# A nanobody against a bacterial single-stranded DNA-binding protein

The target is a single-stranded DNA-binding protein from the Terrabacteria group, a member of a family that protects exposed DNA during replication and repair. The site spans several strands and their neighboring loops, mixing charged side chains with hydrophobic ones.

Target sequence: MLNQFVIVGRLVRDPELHETDNGKKVTNITVAVPRSYKNANGEYETDFIRCTLWAGVAQNTTEYCKKGDLLGVKGRVQTRNVEKDDKPTSVIEMVAEKITFLSNKKAEAD

Starting nanobody: DVQLQESGGGLVQAGGSLRLSCAASGSISDFAITGWWRQAPGKEREFVARIAFDDSTDLADSVKGRFTISIDSAENTLALQMNRLKPEDTAVYYCFAQDEERYWGQGTQVTVSS

A model of the two together, with the target as the first chain:
Amino acid sequence: MLNQFVIVGRLVRDPELHETDNGKKVTNITVAVPRSYKNANGEYETDFIRCTLWAGVAQNTTEYCKKGDLLGVKGRVQTRNVEKDDKPTSVIEMVAEKITFLSNKKAEAD
Amino acid sequence: DVQLQESGGGLVQAGGSLRLSCAASGSISDFAITGWWRQAPGKEREFVARIAFDDSTDLADSVKGRFTISIDSAENTLALQMNRLKPEDTAVYYCFAQDEERYWGQGTQVTVSS
Repeated sequence: MLNQFVIVGRLVRDPELHETDNGKKVTNITVAVPRSYKNANGEYETDFIRCTLWAGVAQNTTEYCKKGDLLGVKGRVQTRNVEKDDKPTSVIEMVAEKITFLSNKKAEAD
Repeated sequence: DVQLQESGGGLVQAGGSLRLSCAASGSISDFAITGWWRQAPGKEREFVARIAFDDSTDLADSVKGRFTISIDSAENTLALQMNRLKPEDTAVYYCFAQDEERYWGQGTQVTVSS
């Protein structure tokens, strides 16, 4: 079965590690991904992609990644039902399975 | 929330220079992207320049070589240096800052006389 996403972008904020009620490690990250084409107004827009990280991936990413780092993110896309305005709504969830550190902003700014 | 304030607009002769500044209620460098758009009378807003938190920049073709965008760490401001100004650069200039959401300033008038 074919279900995969791959993005490269910069981490928008420091990750924070949390635990679910079941004791599982989780973090959410947002990755800024520039588009490769201009819109009608001449701007290369940027997508802000939220990814969910679990267990060891969450723990390692939280420990080693900071705002501004350039990351490769590989994972799968899934759906989740949530309640929105008192009715069930299907939302898309990006689950990161592998994070590849590519460079940090700190080395570029110092 | 986030408030942006432009300054440095005014009247200038063609061929002259002007420096716009934009201050945020917080740290301007904390945003993933900051930049400038402009709107001339009777026209739609158009992109001018942006700088990302990795210091990469992008400028509209009409201003490349004449305008420079930067973040001034000492002043905590986003700056747009505008050189060799032309009458067609006359517009209201708006700064913006963006993480997930994009925030806009109120605008500052730049008028370039011939």

Residues are numbered sequentially along each chain, not by an antibody scheme. All structures and binding outcomes were computed, not measured. Each mutant was made from the running best, initially the starting design, and compared with it.

## Contacts of the three binding loops

The first mutant put serine in place of Ile33 in the binder's CDR1 and tyrosine in place of Glu100 in CDR3. Ile33 had rested against target Thr46, while Glu100 had formed a salt bridge with Arg13 and a hydrogen bond with Thr30. Predicted binding was much weaker, and no reliable pose emerged. Lost packing or lost charge pairing could have been responsible.

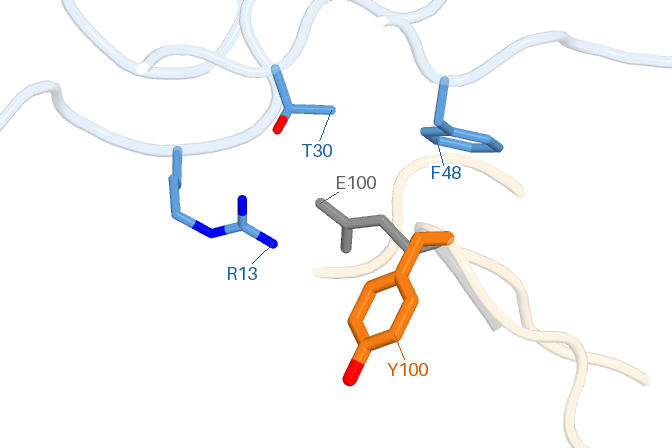
Tyrosine in place of Glu100, overlaid on the earlier pose near target Arg13, Thr30 and Phe48, with the old side chain gray, the new one orange and target residues blue. These views use one predicted model apiece and draw its polar contacts as dashes; the discussion ignores those that don't recur across predictions.

Leucine was tried in place of Asp30, a CDR1 residue whose backbone had hydrogen-bonded to target Lys67. The result was far weaker predicted binding, without a dependable pose. Leucine can offer the same backbone groups, so that contact alone did not explain the loss.

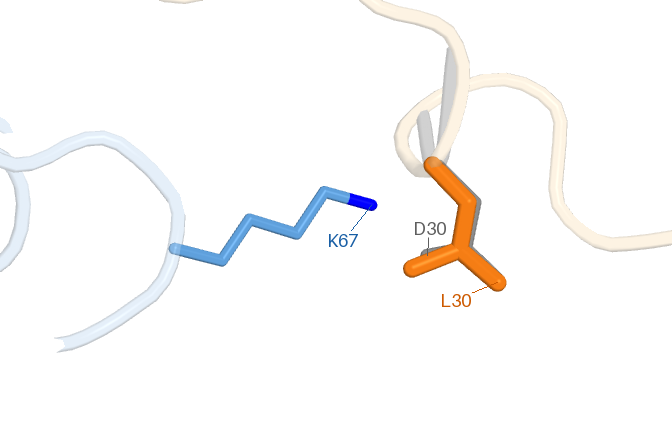
Leucine in place of Asp30, overlaid on the earlier pose beside target Lys67.

The next mutant carried proline in place of Asp54 in CDR2 and serine in place of Arg102 in CDR3. These residues had formed salt bridges with target Arg10 and Glu43, respectively. Predicted binding weakened sharply, leaving the pose uncertain. Both charges were gone and proline may have constrained the loop, but these effects could not be separated.

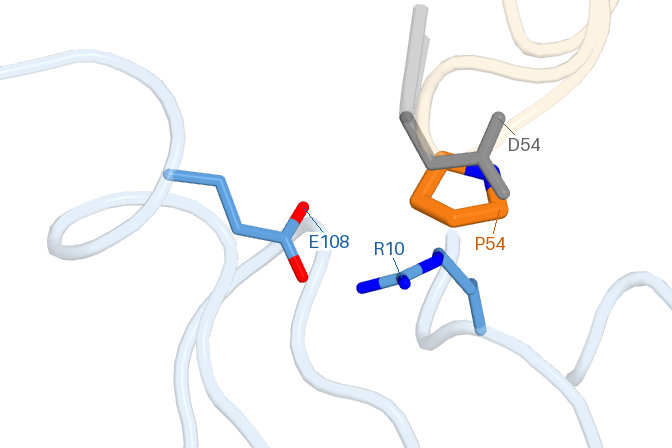
Proline in place of Asp54, overlaid on the earlier pose near target Arg10 and Glu108.

Aspartate in place of binder Glu100 shortened the side chain that had reached target Arg13 and Thr30. Predicted binding was much weaker, with no convincing arrangement of the complex. Since the charge was preserved, the extra methylene of glutamate was probably needed to reach those partners.

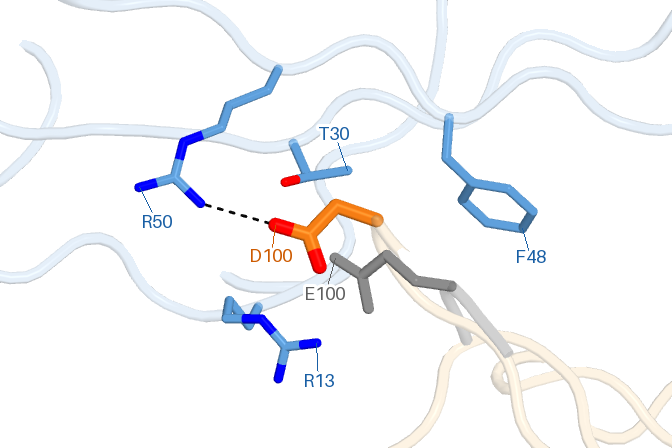
Aspartate in place of Glu100, with target Arg13, Thr30, Phe48 and Arg50.

Glycine was placed at binder Arg50 in CDR2, which had lain against target Tyr44 and hydrogen-bonded to its backbone and to Thr46. This mutant had far weaker predicted binding and could not be docked with confidence. Arginine combines length with several hydrogen-bond donors, and glycine presumably left that part of the target unsupported.

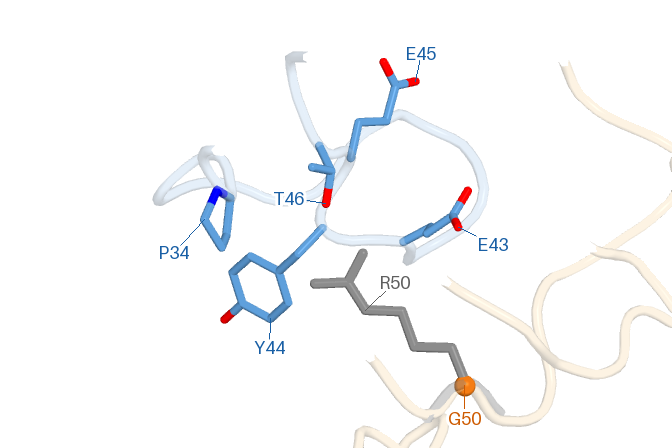
Glycine in place of Arg50, overlaid on the earlier pose along target Pro34, Glu43, Tyr44, Glu45 and Thr46.

Tryptophan in place of Phe53 in CDR2 was combined with aspartate in place of Glu100, the partner of target Arg13 and Thr30. Phe53 had nestled among target Arg10, Leu11, Val12, Lys67 and Gly68, its backbone bonding to Lys105. Predicted binding was again much weaker, and the pose was unresolved. The aspartate had done as much alone, so little could be inferred about tryptophan.

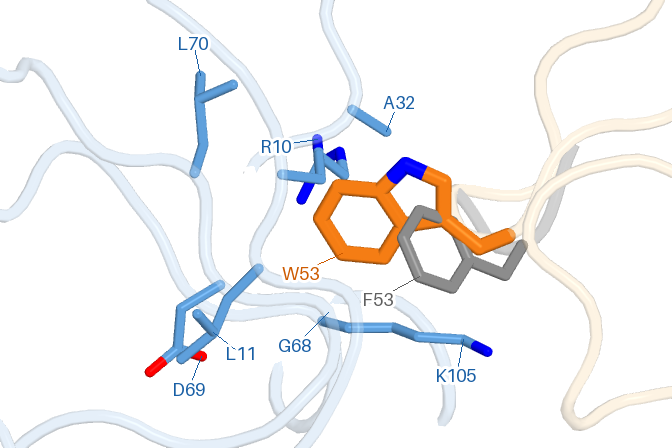
Tryptophan in place of Phe53, overlaid on the earlier pose among target residues including Arg10, Leu11, Ala32 and Gly68.

Another mutant had leucine in place of binder Ile33, which had touched target Thr46, and glycine in place of Asp99 in CDR3, which had touched Val12. A large weakening of predicted binding followed, with no trustworthy pose. Altered side-chain branching or a more flexible CDR3 might each have disturbed the fit.

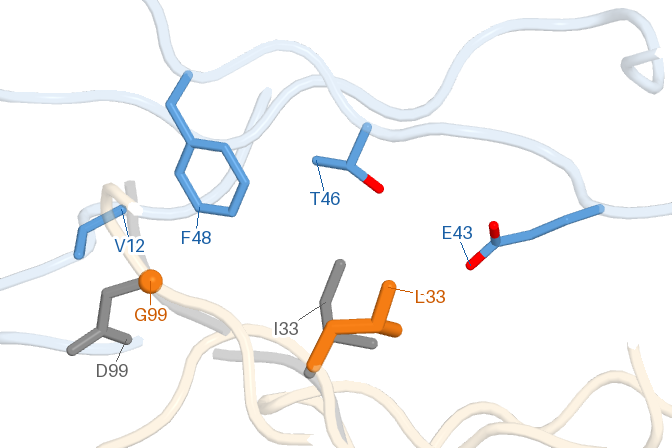
Leucine in place of Ile33 and glycine in place of Asp99, overlaid on the earlier pose near target Val12, Glu43, Thr46 and Phe48.

Glutamine in place of binder Arg102 altered only the salt-bridge partner of target Glu43. Predicted binding became far weaker, and no firm pose was found. Glutamine can hydrogen-bond but is shorter and neutral, suggesting that this position needed arginine's charge or reach.

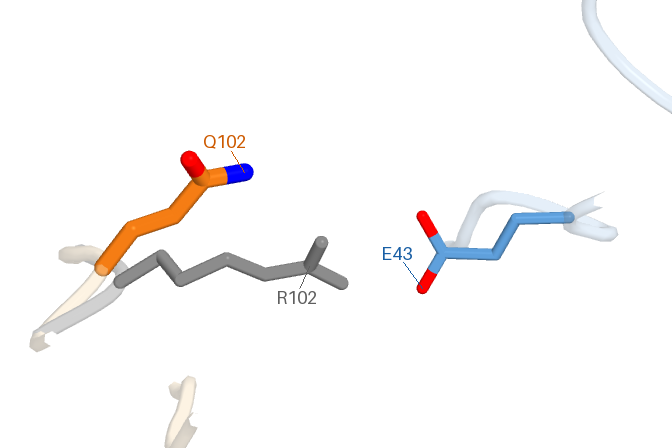
Glutamine in place of Arg102, overlaid on the earlier pose beside target Glu43.

## The surface around target Arg10, Val12 and Phe48

In CDR2, tyrosine in place of Phe53 accompanied glutamate in place of Asp54. The old ring had covered target Arg10 to Val12, Lys67 and Gly68, and the aspartate had paired with Arg10. Predicted binding was weaker. Tyr53 touched Arg10, Lys67, Gly68 and Lys105 but lost Leu11, Val12 and the backbone bond to Lys105. Glu54 kept the salt bridge but lay near target Glu108, and the backbone bond from binder Arg45 to target Asn41 disappeared. Poorer hydrophobic packing and charge repulsion were both plausible causes.

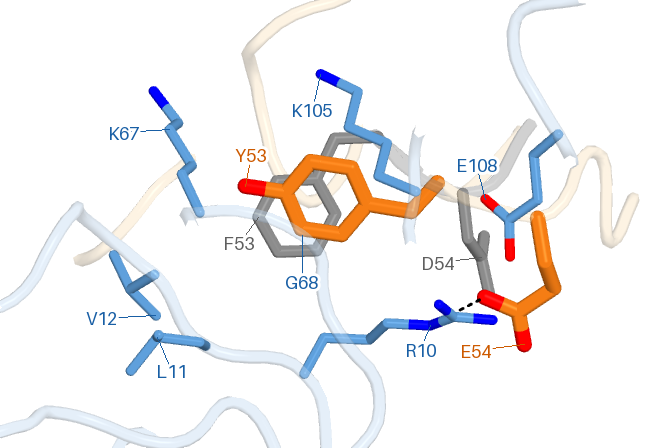
Tyrosine in place of Phe53 and glutamate in place of Asp54, with target residues including Arg10, Leu11, Val12 and Glu108.

In CDR3, glutamate in place of Gln98 accompanied asparagine in place of Asp99. The old residues had rested on target Phe48 and Val12, respectively. Predicted binding was much stronger, and this mutant became the running best. Both contacts persisted, although Glu98 sat near the like-charged target Glu43 and binder Arg50 no longer packed against Tyr44. These contacts did not account for the gain. Moving the negative charge one position along may have suited the loop, but neither substitution was tested alone.

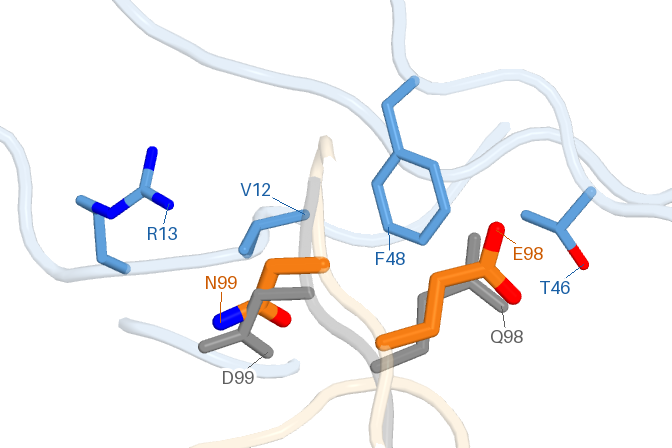
Glutamate in place of Gln98 and asparagine in place of Asp99, with target Val12, Arg13, Thr46 and Phe48.

The same binder positions then received histidine in place of Glu98 and phenylalanine in place of Asn99, the residues lying on target Phe48 and Val12. Predicted binding was far weaker, with no credible pose. Although both target residues are hydrophobic, there may have been too little room for the added rings.

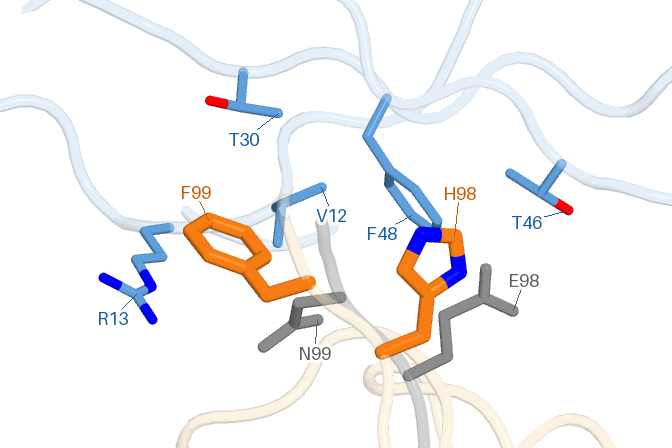
Histidine in place of Glu98 and phenylalanine in place of Asn99, with target Val12, Arg13, Thr30, Thr46 and Phe48.

Lysine in place of binder Asn99 changed just the residue against target Val12. It gave much weaker predicted binding and an uncertain pose. A long, positive side chain was probably ill suited to a spot so near target Arg13.

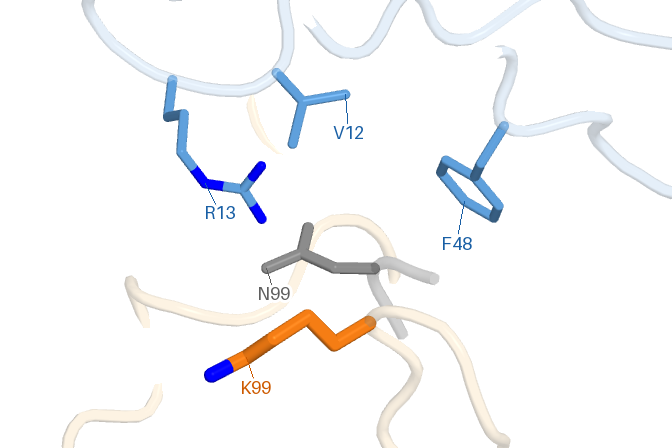
Lysine in place of Asn99, with target Val12, Arg13 and Phe48.

Glutamine was tried in place of binder Phe53, the ring set among target Arg10, Leu11, Val12, Lys67 and Gly68. Predicted binding weakened greatly, and the complex had no well-defined pose. A flexible amide presumably could not replace a flat, nonpolar surface, a reading consistent with the packing lost in the tyrosine mutant.

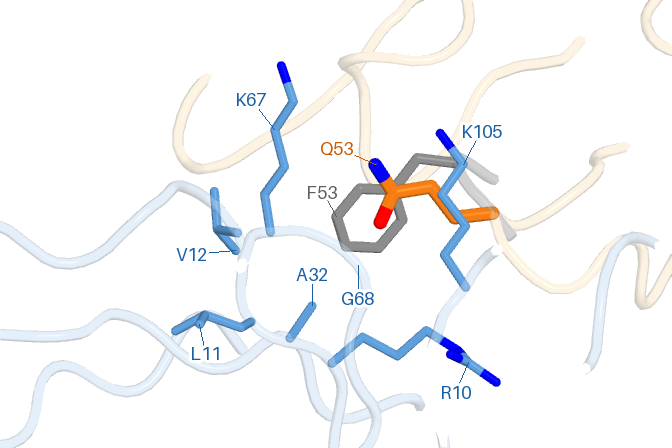
Glutamine in place of Phe53, with target residues including Arg10, Leu11, Val12, Lys67 and Gly68.

## Loop residues facing target Lys67, Val12 and Arg10

Tryptophan went in place of binder Asp30, which in the running best only grazed target Lys67. Predicted binding was much weaker, without a reliable pose. So faint a contact explained little. Together with the leucine mutant, the result suggested that CDR1 needed a small or acidic residue here, perhaps to hold its shape.

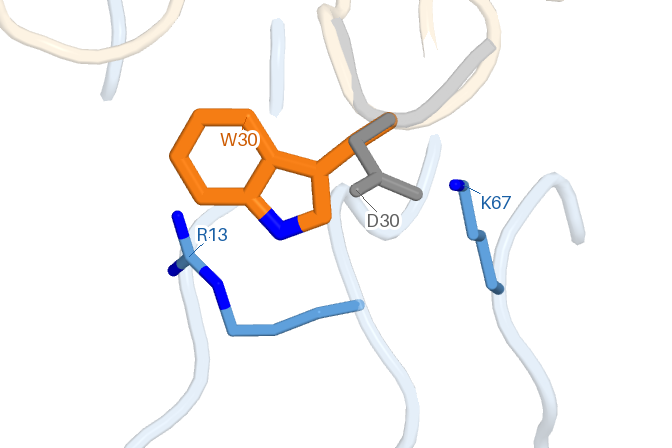
Tryptophan in place of Asp30, overlaid on the earlier pose near target Arg13 and Lys67.

Serine in place of binder Asn99 put a smaller polar group opposite target Val12. Weaker predicted binding resulted. Ser99 only brushed Val12, Arg13 and Phe48, while binder Asp30 gained a salt bridge with Lys67 and Glu100 gained contact with Phe48. Those additions apparently did not make up for the looser fit at Val12.

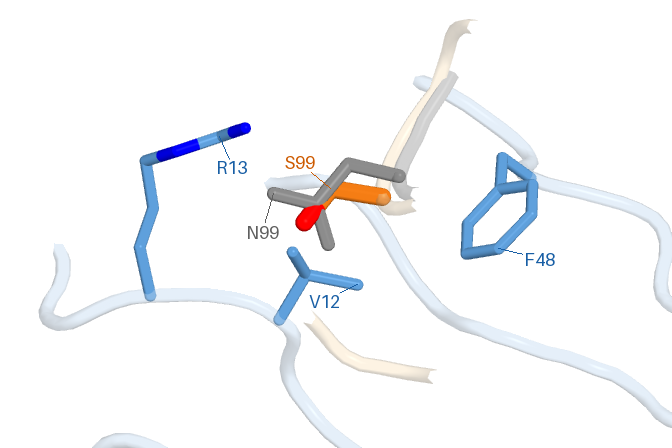
Serine in place of Asn99, with target Val12, Arg13 and Phe48.

Glycine was put in place of binder Asp54, which had packed against target Arg10 and formed a salt bridge with it. Predicted binding was stronger, and the mutant became the running best. Gly54 made no lasting target contact, but neighboring Asp55 took over the salt bridge. Binder Ile33 replaced binder Ala32 against target Phe48, framework Trp37 gained a hydrogen bond to Glu43, and Glu100 stopped packing on Thr30 while keeping its hydrogen bond. Glycine probably let CDR2 relax into a better position, a freedom that proline and glutamate would not have offered.

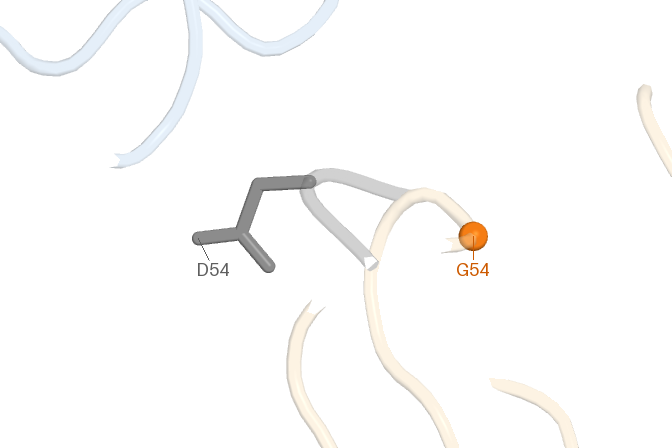
Glycine in place of Asp54, with the old binder overlaid on the new pose and no target residue near enough to draw.

## What the target wants from a binder

The best design overall carried Gly54, Glu98 and Asn99. Its modelled interface was confident, and its predicted binding was much stronger than that of the starting nanobody.

Final sequence: DVQLQESGGGLVQAGGSLRLSCAASGSISDFAITGWWRQAPGKEREFVARIAFGDSTDLADSVKGRFTISIDSAENTLALQMNRLKPEDTAVYYCFAENEERYWGQGTQVTVSS

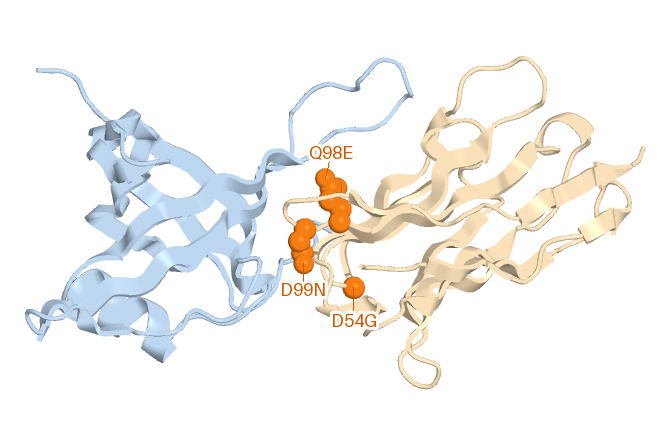
The whole final complex, with the target pale blue, the binder pale orange and the side chains that differ from the start as orange spheres.

The predictions favored a nonpolar ring at binder position 53, covering target Arg10 to Val12, Ala32, Lys67 and Gly68. They also favored long charged side chains: Glu100 for target Arg13 and Thr30, Arg102 for Glu43, and Arg50 for Glu43, Tyr44 and Thr46. Binder Ile33 lay on target Thr46 and Phe48, though it was never varied alone. Framework Trp37, Arg45 and Phe47 held the target loop from Asn41 to Glu43 and went untested.

The preferred CDR3 paired Glu98 on target Phe48 with the compact, neutral Asn99 on Val12. In CDR2, flexibility at position 54 was favored, with Asp55 supplying the charge for target Arg10.

The predictions argued against shortening Glu100, removing either arginine at 50 or 102, making position 53 polar, or placing large hydrophobic residues at 30. At position 99, lysine was too costly and serine apparently too small. Even conservative substitutions could weaken predicted binding greatly, so reach and shape appeared to matter alongside charge.